# Mutating a minibinder against a Cycloclasticus response regulator

The target was a response regulator transcription factor from Cycloclasticus.

Target sequence: MASTMIDALVIDTTDQITSLLLGDNACIQTIDDEVKALNVIDNAASVVVLLHYNVRKEQTEEYVKLIVNTNAKSKVVVIADKLDEETVLACLLAGAQGYQSLSGLKQYSNKLLAAMNAGEAWITRRMTATLLETLRAHK

Starting minibinder sequence: SEELRERLEEYFERLAERYGGYDEVDYLLGRVLIRELIEQGASEEEIKEALERFMEEARRAREEFEDEEDVKDALFRIYLRIVQ

Folding the sequences together gives this model.
């Protein structure tokens, strides 16, 4: 643990995420190409993926599925300026582990990376309640 | 198994050559398709058929779209349809 840094991949075409990461606990790579990003993910043992929503926009859910299919040990958090709950839910159901707004990213970056690396969810208590309601509705 | 995956990757390379080669995205998606279908329990023959479907649909996408971004989008959708 002490000598091991978190492997993090930023997928971002807007150049908005990397400057907000403190990087104290992570080795950060930034890529703006969806295919090159998938090749990095394919070759990683384990990786925290910070995916800017604007890379795929309305096709983000599909891309999250592809990331997870490429490497099931990927821990994907979606980053955006603001997303509605329905969109966040779709990304979580596709395999994302969390969501973080750009406005809070700098403050939470180290905690976010550590939580993602540990396999923990990064979602609000409100979104957790919504997920539970969704699961019960499918019973 | 590792041996099955290697055979299927070799099969995919020969298949791609018949279609005139592959680019980075085709090669990636083919490898990911093999691994996902093995994980789902598909037979070697079923996976070969899926790879053939992928390459044929990829060829048609390239005939339909001139823009590389549109082709890439189509390839991602083709992959997802095949693994579902």
């Amino acid at each position: 643990m002490a000598s091991t840094m978190i492997d993090a991949l930023v997928i971002d075409t807007t150049d908005q995420i990397t400057s907000l990461l403190l990087g104290d606990n992570a080795c950060i790579q930034t890529i703006d190409d969806e295919v090159k990003a998938l090749n990095v993910i394919d070759n990683a043992a384990s990786v925290v993926v910070l995916l800017h929503y604007n890379v795929r926009k309305e096709q983000t859910e599909e891309y999250v599925k592809l990331i997870v299919n490429t490497n099931a040990k990927s821990k994907v958090v979606v980053i955006a300026d603001k997303l509605d709950e329905e969109t966040v839910l779709a990304c979580l159901l596709a395999g994302a582990q969390g969501y973080q707004s750009l406005s809070g990213l700098k403050q939470y970056s180290n905690k976010l990376l550590a939580a993602m690396n540990a396999g923990e969810a990064w979602i609000t208590r409100r979104m957790t309640a919504t997920l539970l309601e969704t699961l019960r509705a499918h019973k | 198994s590792e041996e099955l995956r290697e055979r299927l990757e070799e099969y995919f390379e020969r298949l791609a050559e018949r279609y005139g080669g592959y680019d980075e995205v085709d090669y990636l998606l083919g490898r990911v398709l093999i691994r996902e279908l093995i994980e789902q329990g598909a037979s070697e023959e079923e996976i070969k058929e899926a790879l053939e479907r992928f390459m044929e649909e990829a060829r048609r996408a390239r005939e339909e779209f001139e823009d590389e971004e549109d082709v890439k989008d189509a390839l991602f959708r083709i992959y997802l349809r095949i693994v579902q």

All structures and binding outcomes described here were predicted from models of the target–binder complex, and none was measured.

Design 1. The mutation E69Y replaced a glutamate in binder helix 4 that lay close to the like-charged E34 of the target. The change was expected to reduce affinity relative to the starting design, which remained the incumbent. Y69 made no stable contact with the target. Removing the charge repulsion was apparently not enough when the replacement was a bulky ring that found no partner.

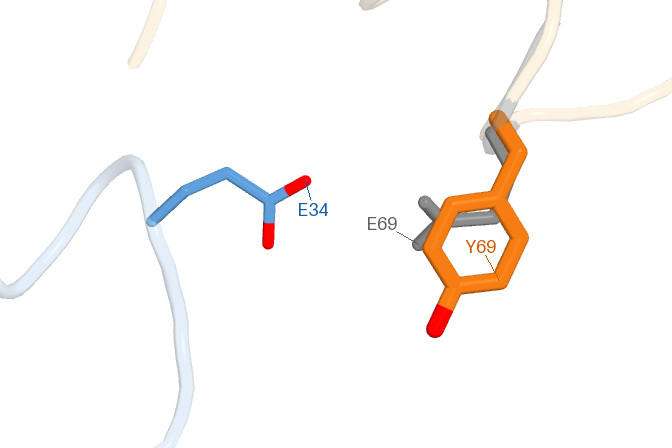
The E69Y mutation beside target E34, with the old side chain in gray, the new one in orange and target residues in blue. In every panel, a dashed line is a polar contact in that particular model; the text follows the consensus of the predictions, so the two can differ.

Design 2. R31E, R35I and E36D in helix 2 were combined with R77S in helix 4. Binder R31 and R35 had both formed salt bridges with target D42, and R35 had also hydrogen-bonded to the backbone of target T70. E36 had only grazed target N69, and R77 had lain at the fringe of target Q59 and E62. A large reduction in affinity was expected, and the model found no reliable binding arrangement. Stripping both positive partners from D42 while placing an acid nearby was a plausible cause, although no mutation was tested separately.

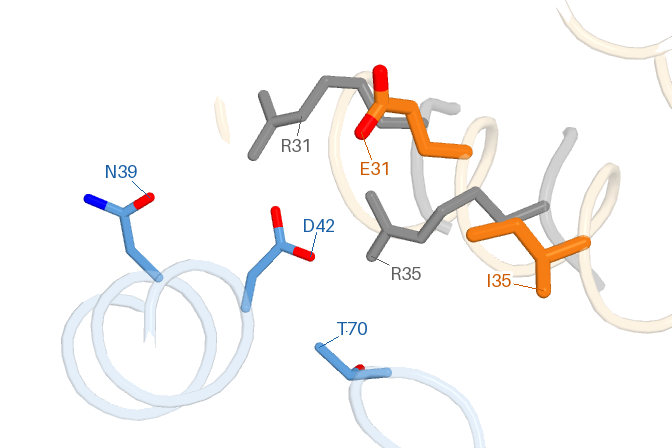
R35I and R31E, with target N39, D42 and T70.

Design 3. This design carried E24P, R31P, K72R and F76R. In helix 2, E24 had touched target V35 and hydrogen-bonded to N39, while R31 had paired with target D42. In helix 4, K72 had bridged to target E34 and touched V35, and F76 had rested against target E34, L38, R56, Y63 and L66. Affinity was expected to fall sharply, and the binder could not be placed with confidence. Proline lacks the backbone amide hydrogen that a helix needs, and arginine at 76 would bring charge into a largely nonpolar site beside target R56. Either could have contributed.

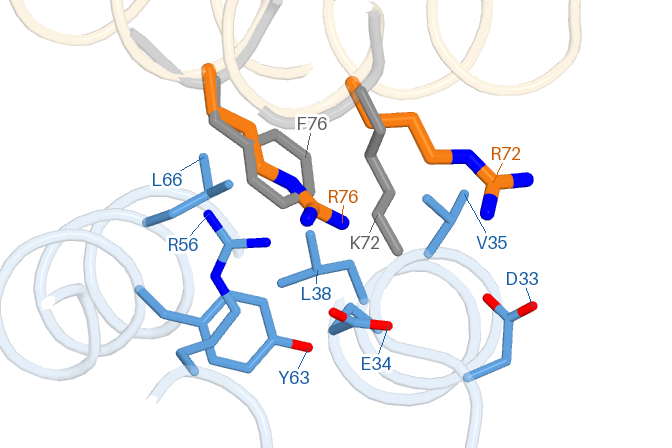
F76R and K72R laid onto the earlier design's pose, with target residues including E34, L38, R56, Y63 and L66.

Design 4. R53E reversed the charge of a helix 3 residue that had no lasting contact with the target. The mutation was expected to leave affinity essentially unchanged, and the incumbent stood. E53 was equally uninvolved, which probably explained why its charge mattered so little.

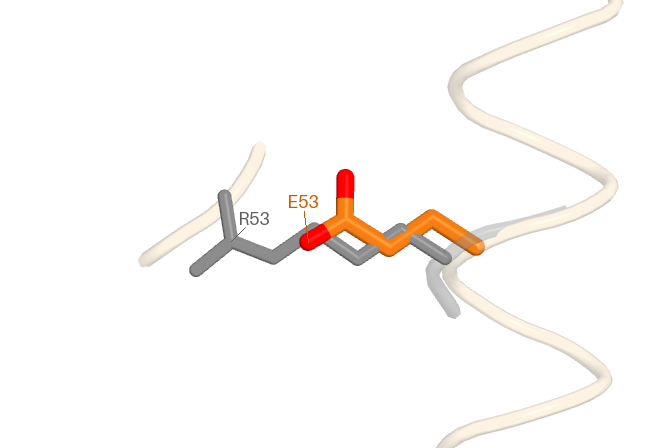
R53E, with no target residue close enough to be drawn.

Design 5. D73L put leucine in place of the helix 4 aspartate that formed a salt bridge with target R56. It was expected to reduce affinity greatly. L73 lay against target R56 and Q59, and new salt bridges joined binder E69 to R56 and binder R77 to target E62. Binder F76, however, lost contact with R56. The new pairs seemed a poor substitute for an aspartate that may have held the arginine next to the aromatic ring.

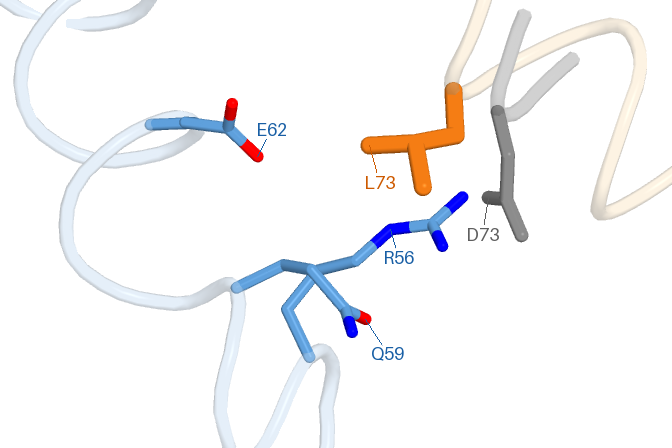
D73L, with target R56, Q59 and E62.

Design 6. D73E lengthened the same partner of target R56 by one methylene group and preserved its charge. Here too, a large loss of affinity was expected. E73 retained the salt bridge but came close to the acidic target E34, and binder F76 lost its contact with target Y63. The position therefore appeared to need both a negative charge and the short reach of aspartate.

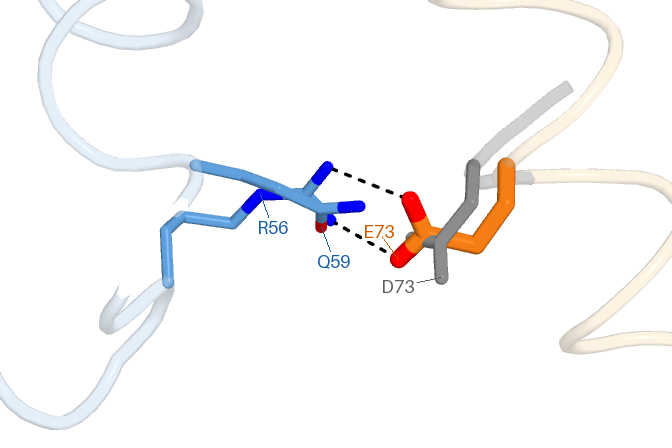
D73E, with target R56 and Q59.

Design 7. In L80I, a helix 4 leucine resting on target E62 was exchanged for its isomer. No appreciable change in affinity was expected, so the mutation was not retained. I80 touched target E62 and K65, and binder E36 settled against target N69. Either aliphatic shape could apparently cover the hydrocarbon portions of these long, charged side chains.

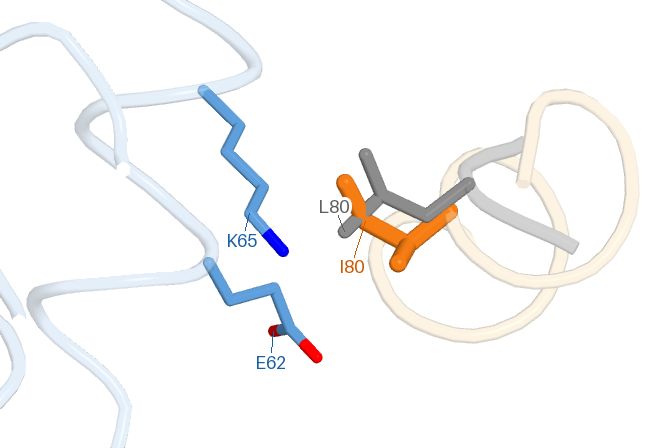
L80I, with target E62 and K65.

Design 8. L28R altered a helix 2 leucine that lay against target L38 and D42. The mutation was expected to reduce affinity severely, and no dependable model of the complex emerged. Although arginine might in principle have paired with D42, it probably could not be accommodated against the nonpolar L38, with binder R31 and R35 already serving that aspartate.

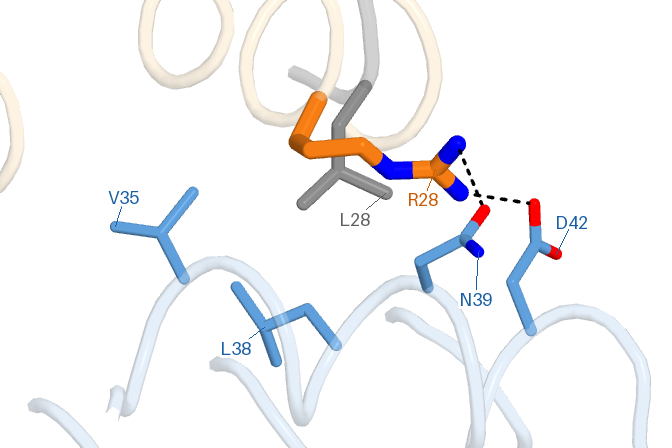
L28R, with target V35, L38, N39 and D42.

Design 9. V25I and E36V in helix 2 accompanied F76M and Y79V in helix 4. V25 had touched target V35, and E36 had been marginal to target N69. F76 had covered the patch around target L38, Y63 and L66, while Y79 had lain on L66 and N69 and hydrogen-bonded to the latter. Together the mutations were expected to reduce affinity substantially. I25 still met V35 and V36 reached N69, but M76 kept only R56 and V79 only L66. Helix 2 also shifted, taking binder E24 off target V35 and N39 and binder L28 off L38. Loss of the aromatic rings was a likely contributor, though it was not isolated.

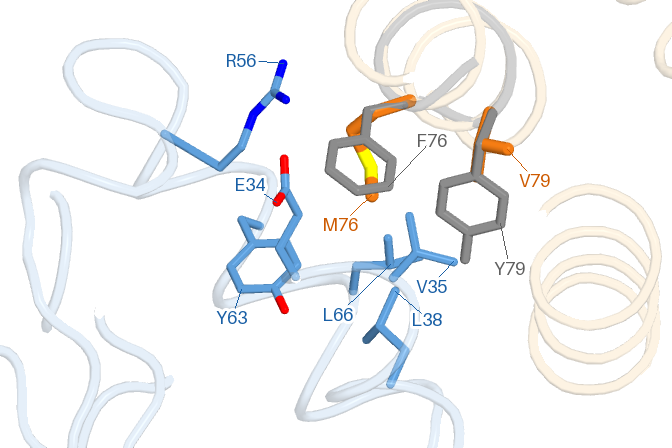
F76M and Y79V, with the old binder laid onto the new pose and target residues including L38, R56, Y63 and L66.

Design 10. The mutations were L29Y, F76Y, R77H and Y79M. Binder L29, F76 and Y79 had all converged on target L66, with Y79 also bonding to N69, whereas R77 had only brushed target Q59 and E62. The expected result was a steep reduction in affinity, with no trustworthy placement of the binder. Reshaping so much of the surface around L66 at once may have spoiled the fit, but the effect could not be assigned to any one residue.

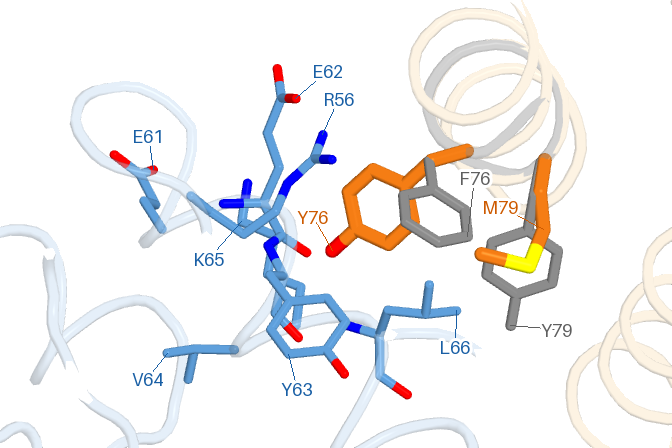
F76Y and Y79M laid onto the earlier design's pose, with target residues including R56, E62, Y63, K65 and L66.

Design 11. Y79F removed the hydroxyl from the helix 4 tyrosine that lay on target L66 and N69 and hydrogen-bonded to N69. This mutation was expected to enhance affinity, and the design became the incumbent. F79 kept its packing against both residues without the hydrogen bond. Binder K72, R77 and L80 gained packing against target E34, E62 and K65, respectively, while binder L29 left L66. The ring seemed to be the useful part of the residue, and the hydroxyl may have cost more to remove from water than its bond repaid.

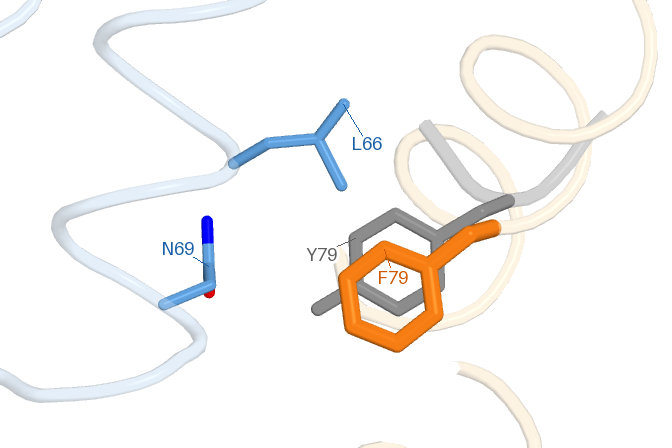
Y79F, with target L66 and N69.

Design 12. On the Y79F background, K72R replaced a lysine that touched target E34 and V35, formed a salt bridge with E34 and lay near the like-charged target R56. Affinity was expected to decline, and the lysine was kept. R72 preserved the packing and the salt bridge, and the close approaches of position 72 to R56 and of binder E69 to E34 both disappeared. These contacts did not explain the loss.

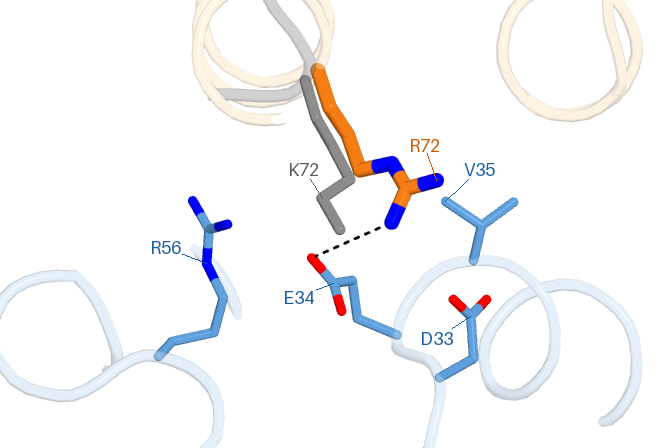
K72R, with target D33, E34, V35 and R56.

Design 13. E36Q converted the helix 2 glutamate at the margin of target N69 into its neutral amide. An enhancement of affinity was expected, and the new incumbent carried both Y79F and E36Q. Q36 rested on N69 and hydrogen-bonded to its backbone. Unlike a carboxylate, an amide can donate a hydrogen bond to a backbone carbonyl, which probably accounted for the gain. This came despite the loss of a bond from binder R31 to target N39 and of the packing that binder K72 and R77 had recently gained.

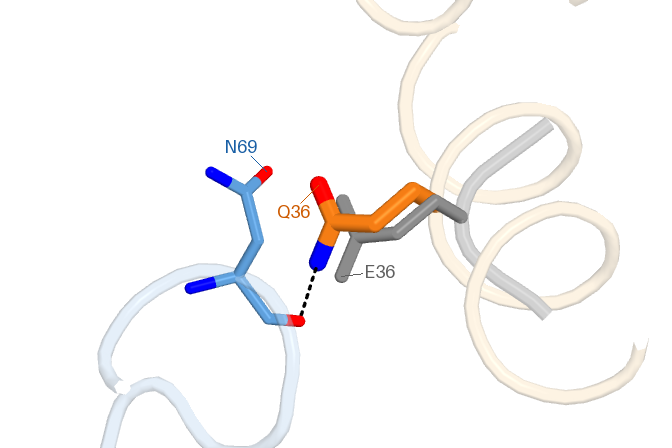
E36Q, with target N69.

Design 14. D73L was introduced into this incumbent, where D73 still paired with target R56. Once more it was expected to reduce affinity greatly. L73 touched target R56 and Q59, and the substitute salt bridges from binder E69 and R77 reappeared. Binder F76 again parted from R56, while Q36 lost packing on target N69 and K72 on target V35. The repetition supported the view that D73 helped to organize the surrounding interface.

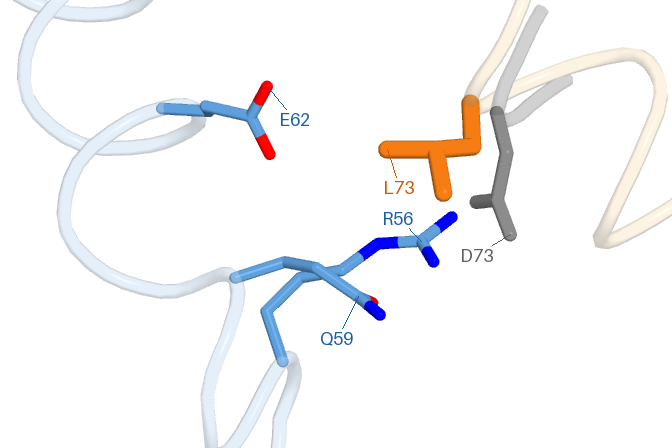
D73L in the Y79F and E36Q background, with target R56, Q59 and E62.

Design 15. Y22V, D26E, L28V and D70E were made together. Only L28 had been in steady contact with the target, at L38, N39 and D42; Y22 lay in a loop, D26 in helix 2 and D70 in helix 4. The combination was expected to reduce affinity markedly. V28 touched target V35, L38 and N39, binder V32 reached target D42, and binder E24 lost its hydrogen bond to N39. The other mutated residues stayed clear of the target. Such modest contact changes did not readily account for the result, and an effect on the binder's own structure was possible.

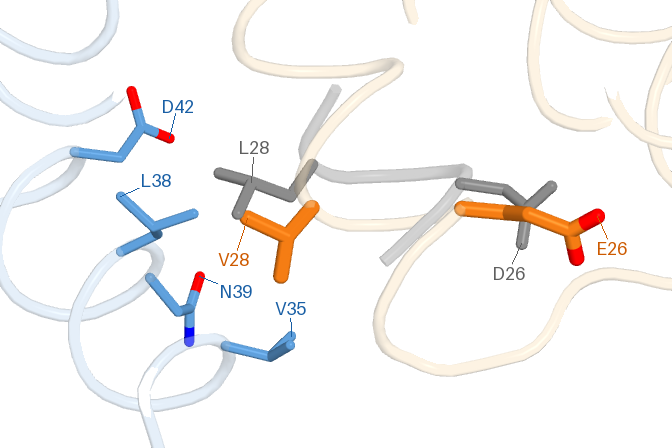
L28V and D26E, with target V35, L38, N39 and D42.

Design 16. R53E was applied to the current incumbent, whose R53 still had no steady partner on the target. Expected affinity stayed about level, and the mutation was set aside. E53 made no contact either, consistent with helix 3 lying outside the interface.

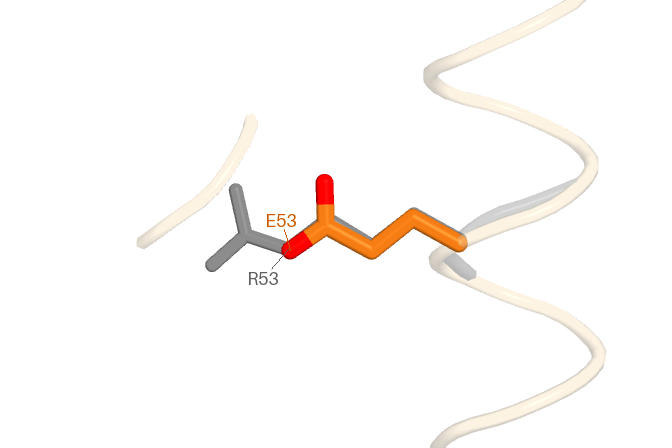
R53E in the Y79F and E36Q background, with no target residue near enough to appear.

Design 17. M55L in helix 3 was combined with E69Q, F76Y and L80F in helix 4. M55 had made no steady target contact, and E69 had sat near the like-charged target E34. F76 had touched target V35, L38, R56, Y63 and L66, and L80 had touched target E62, K65 and L66. The set was expected to enhance affinity, and all four mutations passed into the incumbent. Q69 and Y76 both hydrogen-bonded to E34, while binder K72 gave up its salt bridge to it. Y76 lay against E34, R56 and L66, F80 covered the same residues as the leucine had, and L55 remained out of contact. Binder E24 and R31 also gained contacts with target N39. Giving E34 neutral hydrogen-bond donors in place of a repelling acid was a plausible benefit, but no single mutation could be credited. F76Y had also been part of design 10, so it was evidently tolerable with different companions.

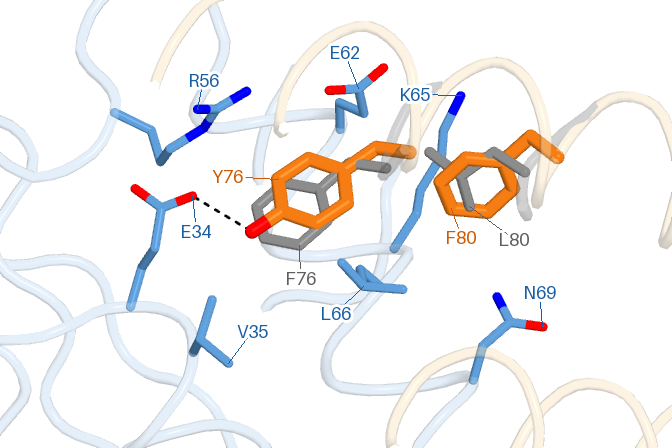
F76Y and L80F, with target residues including E34, R56, E62, K65 and L66.

Design 18. K48E reversed the charge of a helix 3 lysine that did not engage the target. It was expected neither to enhance nor to reduce affinity appreciably, and the incumbent was unchanged. E48 also lacked a target partner, suggesting that charge here mattered as little as at position 53.

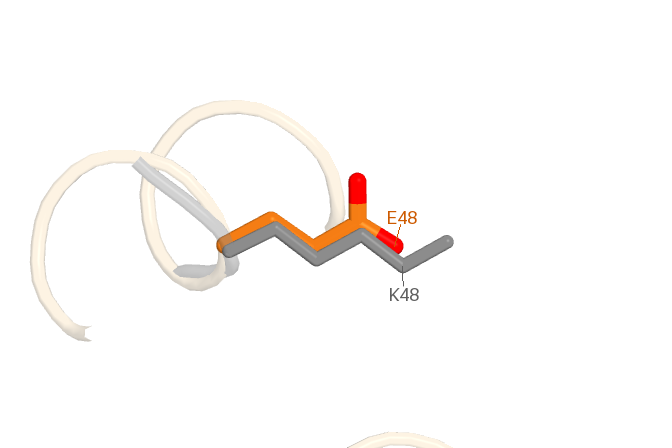
K48E, with no target residue close enough to be drawn.

Design 19. L28V, this time alone, shortened the leucine that lay on target L38, N39 and D42. Affinity was expected to remain much the same, and the incumbent kept its leucine. V28 held on to L38 and N39 but no longer reached D42, and binder L29 regained contact with target L66. The site thus seemed to accept a smaller nonpolar residue. The loss in design 15 probably involved its other mutations, although the backgrounds differed.

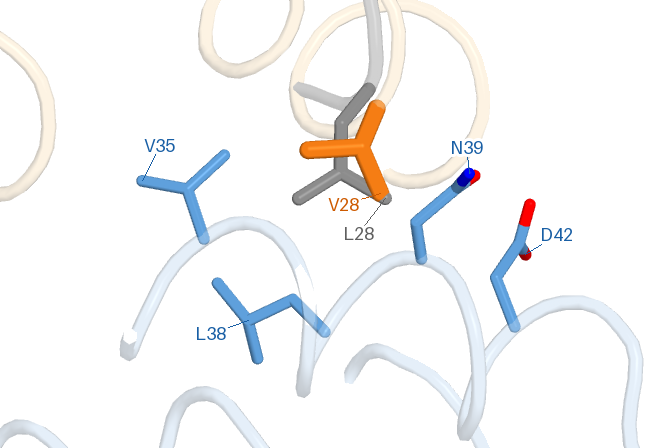
L28V, with target V35, L38, N39 and D42.

The best design overall was design 17, which differed from the start by E36Q, M55L, E69Q, F76Y, Y79F and L80F. Its interface was modeled with confidence, and these mutations together were expected to enhance affinity greatly.

Final minibinder sequence: SEELRERLEEYFERLAERYGGYDEVDYLLGRVLIRQLIEQGASEEEIKEALERFLEEARRAREEFEDEQDVKDALYRIFFRIVQ

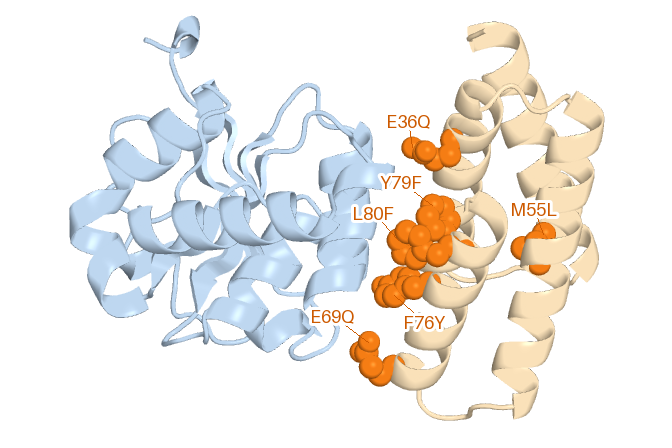
The final complex, with the target in pale blue, the binder in pale orange and the side chains that differ from the start as orange spheres.

The predictions favored an interface carried by binder helices 2 and 4. In helix 2, they favored leucine or valine at 28 against target L38, and glutamine at 36 to bond with the backbone of target N69. The best design also kept R31 and R35 paired with target D42, E24 bonded to target K36 and N39, and V25 and V32 against target V35 and T70, although none of these was tested alone. In helix 4, the predictions favored aspartate at 73 for target R56, lysine over arginine at 72, and phenylalanine over tyrosine at 79. Aromatic residues at 76, 79 and 80 surrounded target L66, and Q69 and Y76 donated hydrogen bonds to target E34, with the choices at 69, 76 and 80 supported only as a group.

The predictions disfavored arginine at 28, tyrosine at 69, and either leucine or the longer glutamate at 73. They also went against combinations that introduced prolines into helix 2, removed the arginines facing target D42 or gave up an aromatic ring at 76 or 79. Charge reversals at 48 and 53, away from the interface, made little difference to expected affinity.